The target was an ATP-binding cassette domain-containing protein from Gammaproteobacteria. The site lay mainly on helices and loops near its C-terminus, and the binder was a 116-residue nanobody.

Target sequence: MVQPSDNVEFGPKPGPEPLFQLTGQDLGYGSQAVLKQLHLSIHAGEKVALLGPSGSGKSTLLRKLYHQQRHRCALLPQQLGLVEVLSVFHNIYMGRLSQRSALYNLFNLISPRPEPVTQIRSLAESLGIESLLWRSVDSLSGGQQQRTALGRALYQNCQLFIGDEPVSSVDPFRAESMLSLINQQHQTVVVALHDREQALSHFDRIIGLSRGRIVLDQPCSELEPQQLAAIYRS

Starting nanobody: EVQLVESGGGQVETGGSLRLSCQASGSISSIKKMAWFRQRPGKEREFVATINIASGYTTYGSSVKGRFTISRDNAKSTVYLQMNSLKPEDTAVYYCYALSLDSRSWGQGTQVTVSS

Predicted structure:
Amino acid sequence: MVQPSDNVEFGPKPGPEPLFQLTGQDLGYGSQAVLKQLHLSIHAGEKVALLGPSGSGKSTLLRKLYHQQRHRCALLPQQLGLVEVLSVFHNIYMGRLSQRSALYNLFNLISPRPEPVTQIRSLAESLGIESLLWRSVDSLSGGQQQRTALGRALYQNCQLFIGDEPVSSVDPFRAESMLSLINQQHQTVVVALHDREQALSHFDRIIGLSRGRIVLDQPCSELEPQQLAAIYRS
Amino acid sequence: EVQLVESGGGQVETGGSLRLSCQASGSISSIKKMAWFRQRPGKEREFVATINIASGYTTYGSSVKGRFTISRDNAKSTVYLQMNSLKPEDTAVYYCYALSLDSRSWGQGTQVTVSS
Repeated sequence: MVQPSDNVEFGPKPGPEPLFQLTGQDLGYGSQAVLKQLHLSIHAGEKVALLGPSGSGKSTLLRKLYHQQRHRCALLPQQLGLVEVLSVFHNIYMGRLSQRSALYNLFNLISPRPEPVTQIRSLAESLGIESLLWRSVDSLSGGQQQRTALGRALYQNCQLFIGDEPVSSVDPFRAESMLSLINQQHQTVVVALHDREQALSHFDRIIGLSRGRIVLDQPCSELEPQQLAAIYRS
Repeated sequence: EVQLVESGGGQVETGGSLRLSCQASGSISSIKKMAWFRQRPGKEREFVATINIASGYTTYGSSVKGRFTISRDNAKSTVYLQMNSLKPEDTAVYYCYALSLDSRSWGQGTQVTVSS
């Protein structure tokens, strides 16, 4: 096999200034996971998967990154934060509360306007939850709730997306389409995953965490198979 | 193991079109991404396009976006690169690439020459 250059990178070259940066900080306190001396830069256009076992510090890292760009970044957190008594429509609509007037938001709570209804129905259709649009979230399965929360994040229409295991409660076929939607709608994406196959299938750069440390940070084109398996050994 | 065979290269005039093919064989069910890279004379290998096999999601290098299209035929285990509006700077050896959980595979390359 010809391997003249294993150092090629997928995707266009990143820009000169990072959107997200950590420069050797130790993060954490008390009994929380400690992130130790992390060096990390993520630039516009990157599709990054964050891998690692439970307790490795993934959620802490994602939260720190989110706070660097919170005004321009959609977040799908591990705790979905849905308002369970409200409908799928109203939960997704909440993704744009800060983009609209208080009167318009109140009006849409009581009598949804045609424009948001059309937009959110189309989004719900792409997530396979259109038939549930007017159902209260408390009547939904965990996977349907997760798709609703993703819909809320997608409705924000941001350039940046951070997600903490955004497809963990859905079947594998649906998970593939959701990851594809995330990558299509956002310029820059950072997502924590457990599934190595999903990471390779949908992302161009893999960052592995173990015990609060970055143990791997490689473009997919430079990965050796043993490196992925090693993230989870211990 | 995955073996990749490119075809469809050749000589074409500026503004013309070519369609490259890359047929995968072996352990093809394990492939997660396929991509095209190219190596221009005197330059390092550079990214052209990629496709995620399950989802069909595609990404393109900035110099080829809008002119090249990557696609797949999963029934034939084949990935295509449709190259339109070709320019002399597109002259290169084009390589097919496959990424799986266990391995990375490169094809042997196919020459594309765009004449003035």

Every structure and outcome here was computed, and none was confirmed by experiment. Numbering runs sequentially along each chain, following no antibody scheme. All swaps were in the binder, each made on the running best.

## Variant 1: Lys32→Arg/Arg104→Val

These swaps kept a positive charge in CDR1 and removed one from CDR3. The starting design could not be placed reliably on the target, so the old contacts were unknown. Carrying both swaps, the binder formed a weaker predicted interaction than the starting design. Its placement was also uncertain, and neither swap could be singled out.

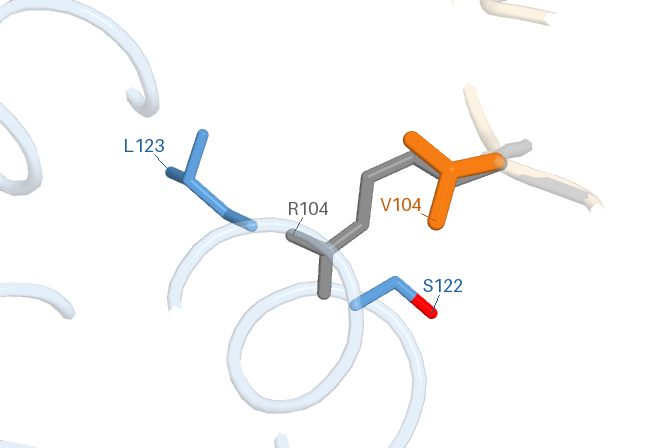
Arg104→Val near target Ser122 and Leu123, with the old binder laid onto the new pose, the old side chain gray, the new one orange and target residues blue. Throughout, dashed lines are the polar contacts of just the one model drawn; the text goes by what most predictions agree on, which may be fewer bonds.

## Variant 2: Arg104→Pro

The same CDR3 arginine, its partners still unknown, became proline. After this swap, the binder was predicted to hold the target more loosely than the running best did. No dependable pose emerged to explain why.

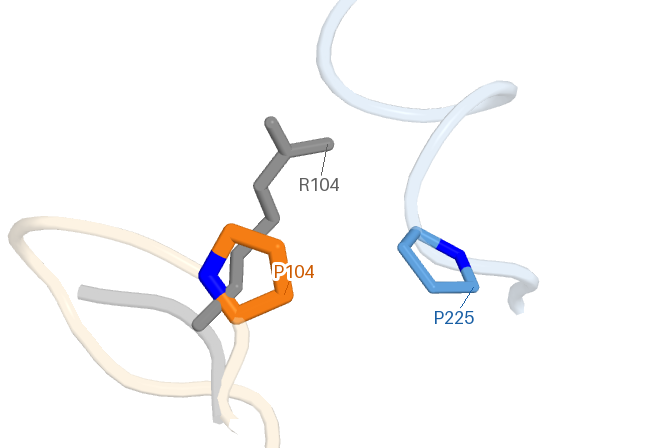
Arg104→Pro near target Pro225, with the old binder laid onto the new pose.

## Variant 3: Tyr97→Gln/Ser103→Gly

Two CDR3 residues without established contacts were made smaller. This variant was expected to bind more tightly, and it became the running best. A credible pose now appeared, in which Gln97 made no consistent contact and Gly103 grazed target Pro225 and Gln226. Reduced bulk or greater flexibility may have let the loop settle, but neither swap was tested alone.

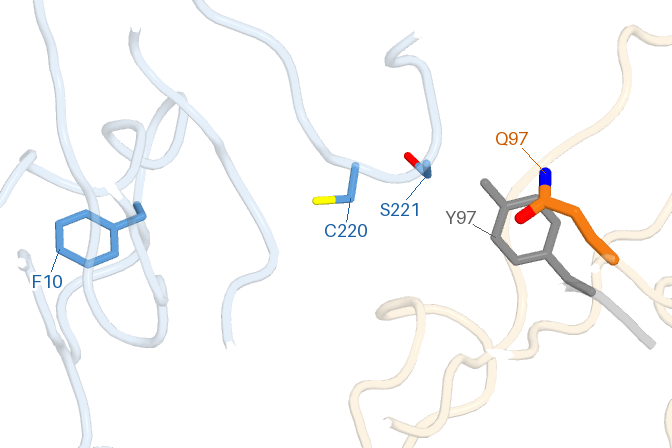
Tyr97→Gln with target Phe10, Cys220 and Ser221.

## Variant 4: Lys33→Tyr/Asp102→Glu

In CDR1, Lys33 formed a salt bridge with target Asp204, hydrogen-bonded to the backbone of target Leu200 and Phe203, and lay against Leu200 and Cys220. In CDR3, Asp102 made a backbone hydrogen bond to target Gln226. Swapped into the running best, the pair severely impaired predicted binding and left no reliable pose. Losing the lysine's polar network was a plausible cause, although glutamate may have contributed.

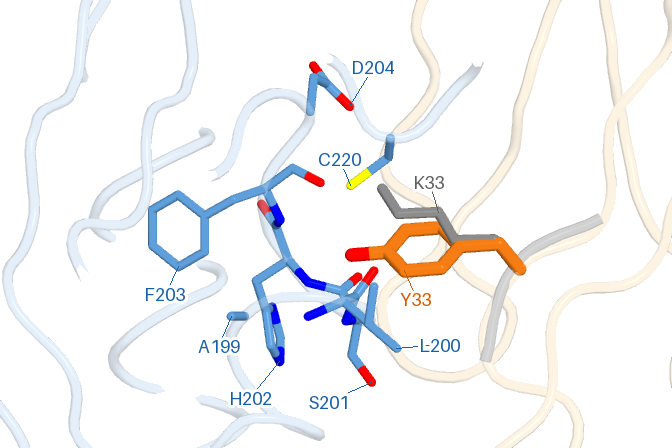
Lys33→Tyr, laid onto the earlier pose, with target Leu200, Phe203, Asp204 and Cys220.

## Variant 5: Lys33→Arg

This swap preserved the charge that Lys33 directed at target Asp204 and the nearby backbone. Carrying arginine, the binder formed a weaker modelled interaction than the running best. Its pose was uncertain. Charge alone seemed insufficient, and lysine's compact ammonium group may have fitted where a broad guanidinium could not.

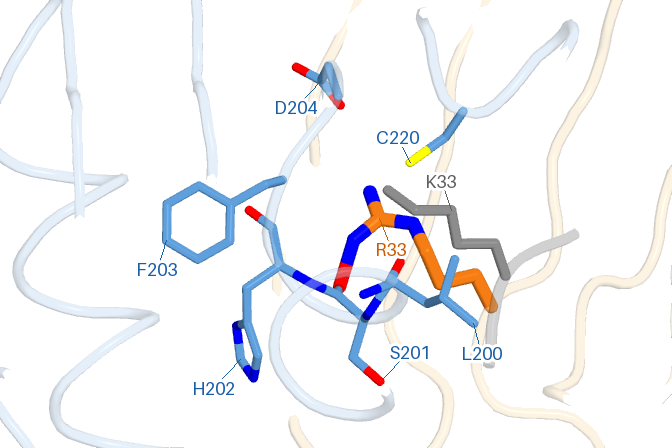
Lys33→Arg with target Leu200, Phe203, Asp204 and Cys220.

## Variant 6: Asp102→Asn

Asp102, which bonded to target Gln226 through its backbone, lost its charge. After the swap, the binder was predicted to hold on about as tightly as the running best, which kept aspartate. The hydrogen bond persisted, probably because it did not depend on the side chain's charge.

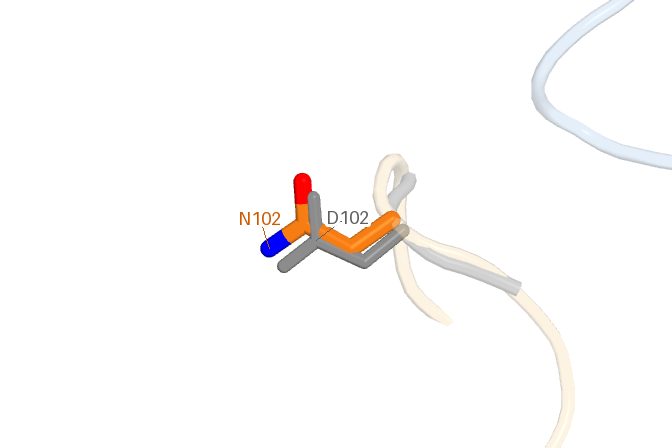
Asp102→Asn, with no target residue close enough to be drawn.

## Variant 7: Leu99→Trp

Leu99 in CDR3 rested against target Pro225. The tryptophan variant was expected to bind far more weakly than the running best. It could not be placed with confidence, perhaps because the indole was too large for the space that leucine occupied.

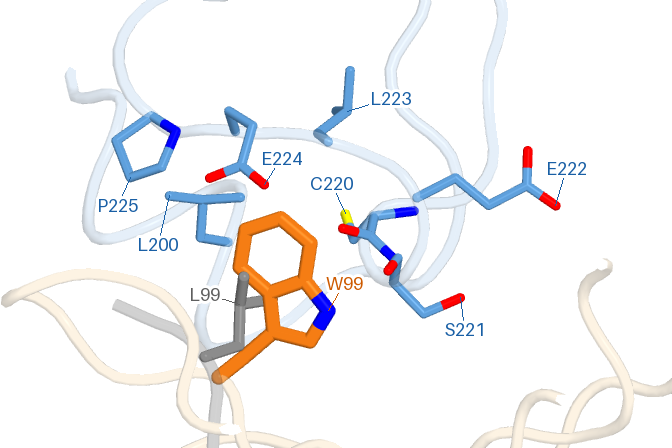
Leu99→Trp with target Leu200 and Cys220 through Pro225.

## Variant 8: Leu101→His

Leu101 in CDR3 nestled against target Arg196, Glu197 and Leu200. Swapped into the running best, histidine sharply impaired computed binding. No trustworthy pose remained. A polar ring probably suited the target leucine and the carbon stems of its charged neighbours poorly.

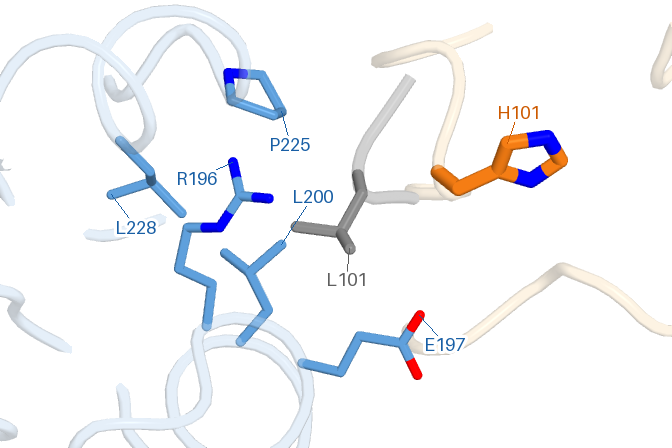
Leu101→His, laid onto the earlier pose, with target Arg196, Glu197 and Leu200.

## Variant 9: Tyr57→Asn

Tyr57 in CDR2 leaned on target Lys47. Carrying asparagine, the binder formed a stronger predicted interaction and became the running best. Asn57 only brushed target Asn183 and Gln184, so its contacts did not readily explain the gain.

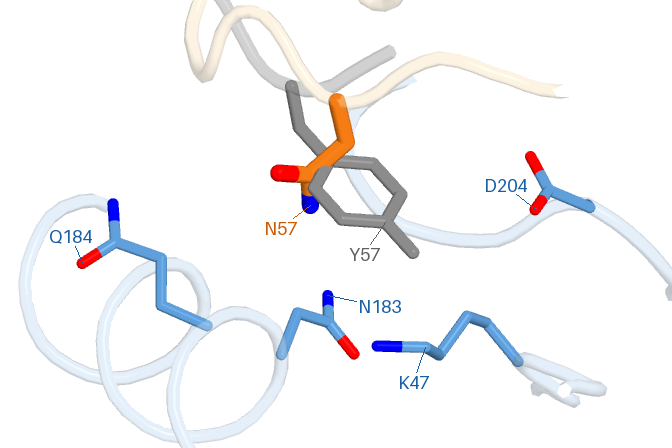
Tyr57→Asn with target Lys47, Asn183, Gln184 and Asp204.

## Variant 10: Asn52→Arg

Asn52 in CDR2 sat against target Ser201. After the swap, the binder was modelled as holding on far more loosely than the running best. Its placement became unreliable, possibly because there was little room for a long, charged side chain.

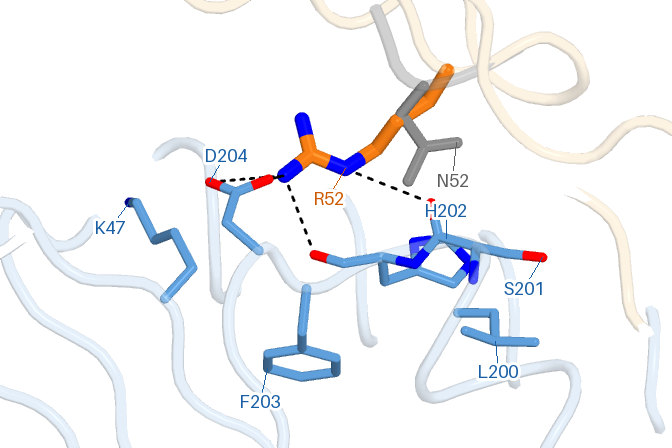
Asn52→Arg with target Lys47 and Leu200 through Asp204.

## Variant 11: Asn57→Lys

Asn57, in light contact with target Asn183 and Gln184, gave way to a longer, positive residue. This variant was expected to bind more weakly than the running best. Lys57 lay against target Lys47 and formed a salt bridge with target Asp204, while binder Leu99 gained contact with target Cys220. However, binder Thr59 lost its hydrogen bond to Asp204. That loss, perhaps with repulsion from Lys47, may have outweighed the gains.

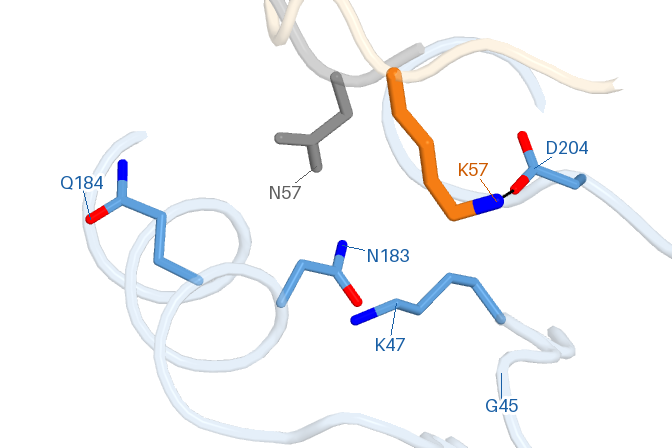
Asn57→Lys with target Lys47, Asn183, Gln184 and Asp204.

## Variant 12: Lys32→Tyr/Asn52→Arg

Binder Lys32 touched target Glu197, Leu200 and Ser201, forming a salt bridge with the glutamate, and binder Asn52 also met Ser201. Swapped into the running best, the pair greatly impaired predicted binding and gave no credible pose. Asn52→Arg had already done so alone, leaving the tyrosine's effect unresolved.

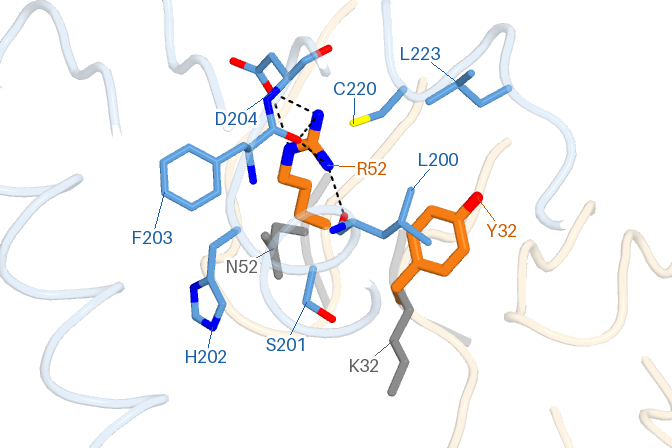
Lys32→Tyr/Asn52→Arg with target Leu200 through Asp204, Cys220 and Leu223.

## Variant 13: Asn57→Arg

Asn57, still skimming target Asn183 and Gln184, became arginine. Carrying this swap, the binder formed a far stronger predicted interaction and became the running best. Like lysine, Arg57 lay against target Lys47 and paired with target Asp204, but it also hydrogen-bonded to the backbone of target His202. The guanidinium's ability to engage both partners at once probably set it apart from tyrosine, asparagine and lysine.

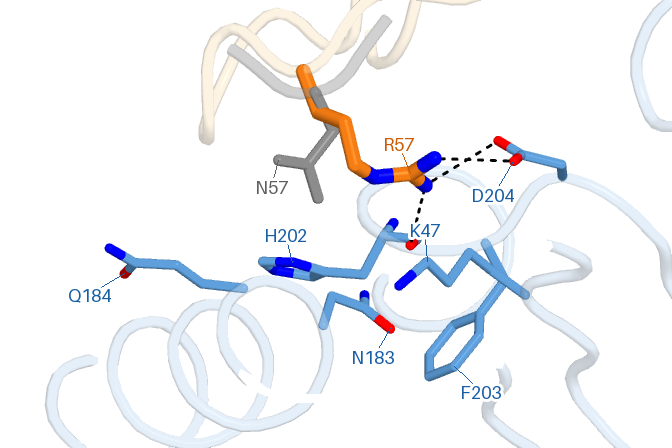
Asn57→Arg with target Lys47, His202 and Asp204.

## Variant 14: Leu101→Asn/Gly103→Thr

Binder Leu101 contacted target Arg196, Glu197 and Leu200, while binder Gly103 lightly met target Pro225 and Gln226. After both swaps, the binder was predicted to hold on far more loosely than the running best. Its pose was unresolved. Lost hydrophobic packing would agree with the histidine result at position 101, but threonine might also have crowded the loop.

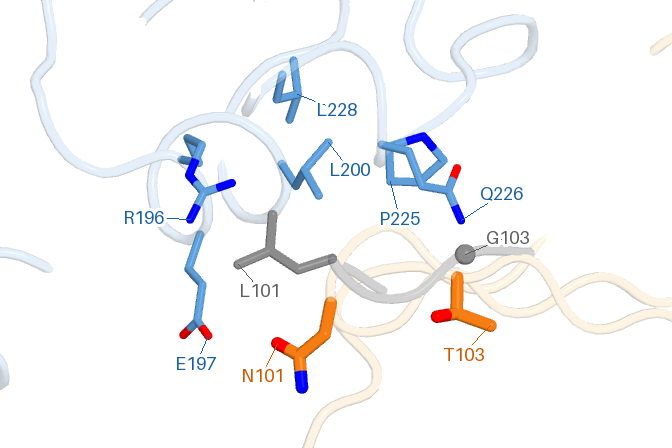
Leu101→Asn/Gly103→Thr, laid onto the earlier pose, with target Arg196, Glu197, Leu200, Pro225 and Gln226.

## Variant 15: Asn52→Tyr/Arg57→Tyr

Binder Asn52 now only grazed target Ser201, His202 and Asp204, while binder Arg57 engaged target Lys47, His202 and Asp204. The double tyrosine variant was expected to bind far more weakly than the running best. It had no dependable placement. Removing arginine's polar bonds probably mattered, although added bulk at position 52 could have shared the responsibility.

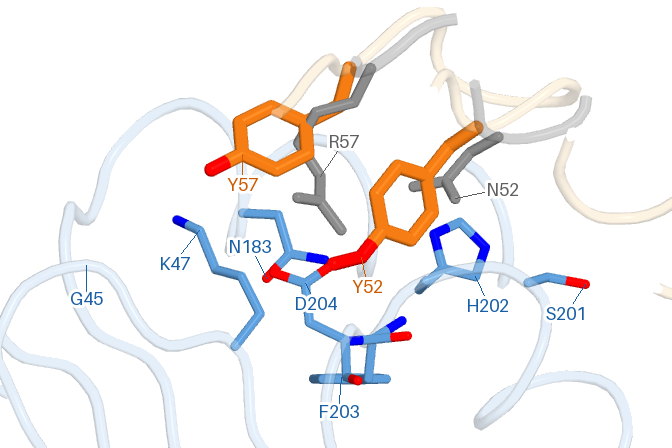
Asn52→Tyr/Arg57→Tyr with target Lys47, Ser201, His202 and Asp204.

## The final design

Variant 13 was the overall best, differing from the start by Tyr57→Arg/Tyr97→Gln/Ser103→Gly. Its predicted binding was far stronger than that of the starting design, and its interface was modelled with moderate confidence.

Final sequence: EVQLVESGGGQVETGGSLRLSCQASGSISSIKKMAWFRQRPGKEREFVATINIASGRTTYGSSVKGRFTISRDNAKSTVYLQMNSLKPEDTAVYYCQALSLDGRSWGQGTQVTVSS

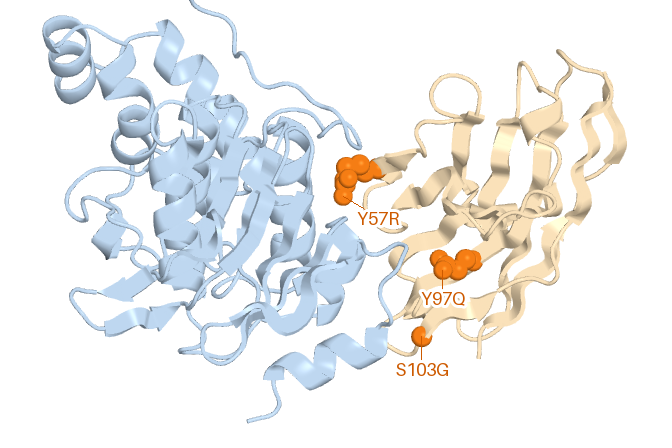
The final complex, with the target pale blue, the binder pale orange and side chains that differ from the start as orange spheres.

The predictions favored two specific positive residues around target Asp204: lysine at binder position 33 and arginine at 57, each combining a salt bridge with hydrogen bonding to the target backbone. They also favored binder Leu99 against target Pro225, binder Leu101 against the target helix bearing Leu200, and the binder's Gln97 and Gly103 as a pair. Position 102 bonded through its backbone and accepted aspartate or asparagine.

In the final model, binder Lys32 paired with target Glu197, and binder Arg104 hydrogen-bonded to the backbone of target Cys220, Ser221 and Leu223. Framework Phe37 and Phe47, never varied, rested on target Ser221.

The predictions disfavored exchanging lysine and arginine at binder positions 33 or 57, and introducing arginine at 52, tryptophan at 99, a polar side chain at 101 or proline at 104.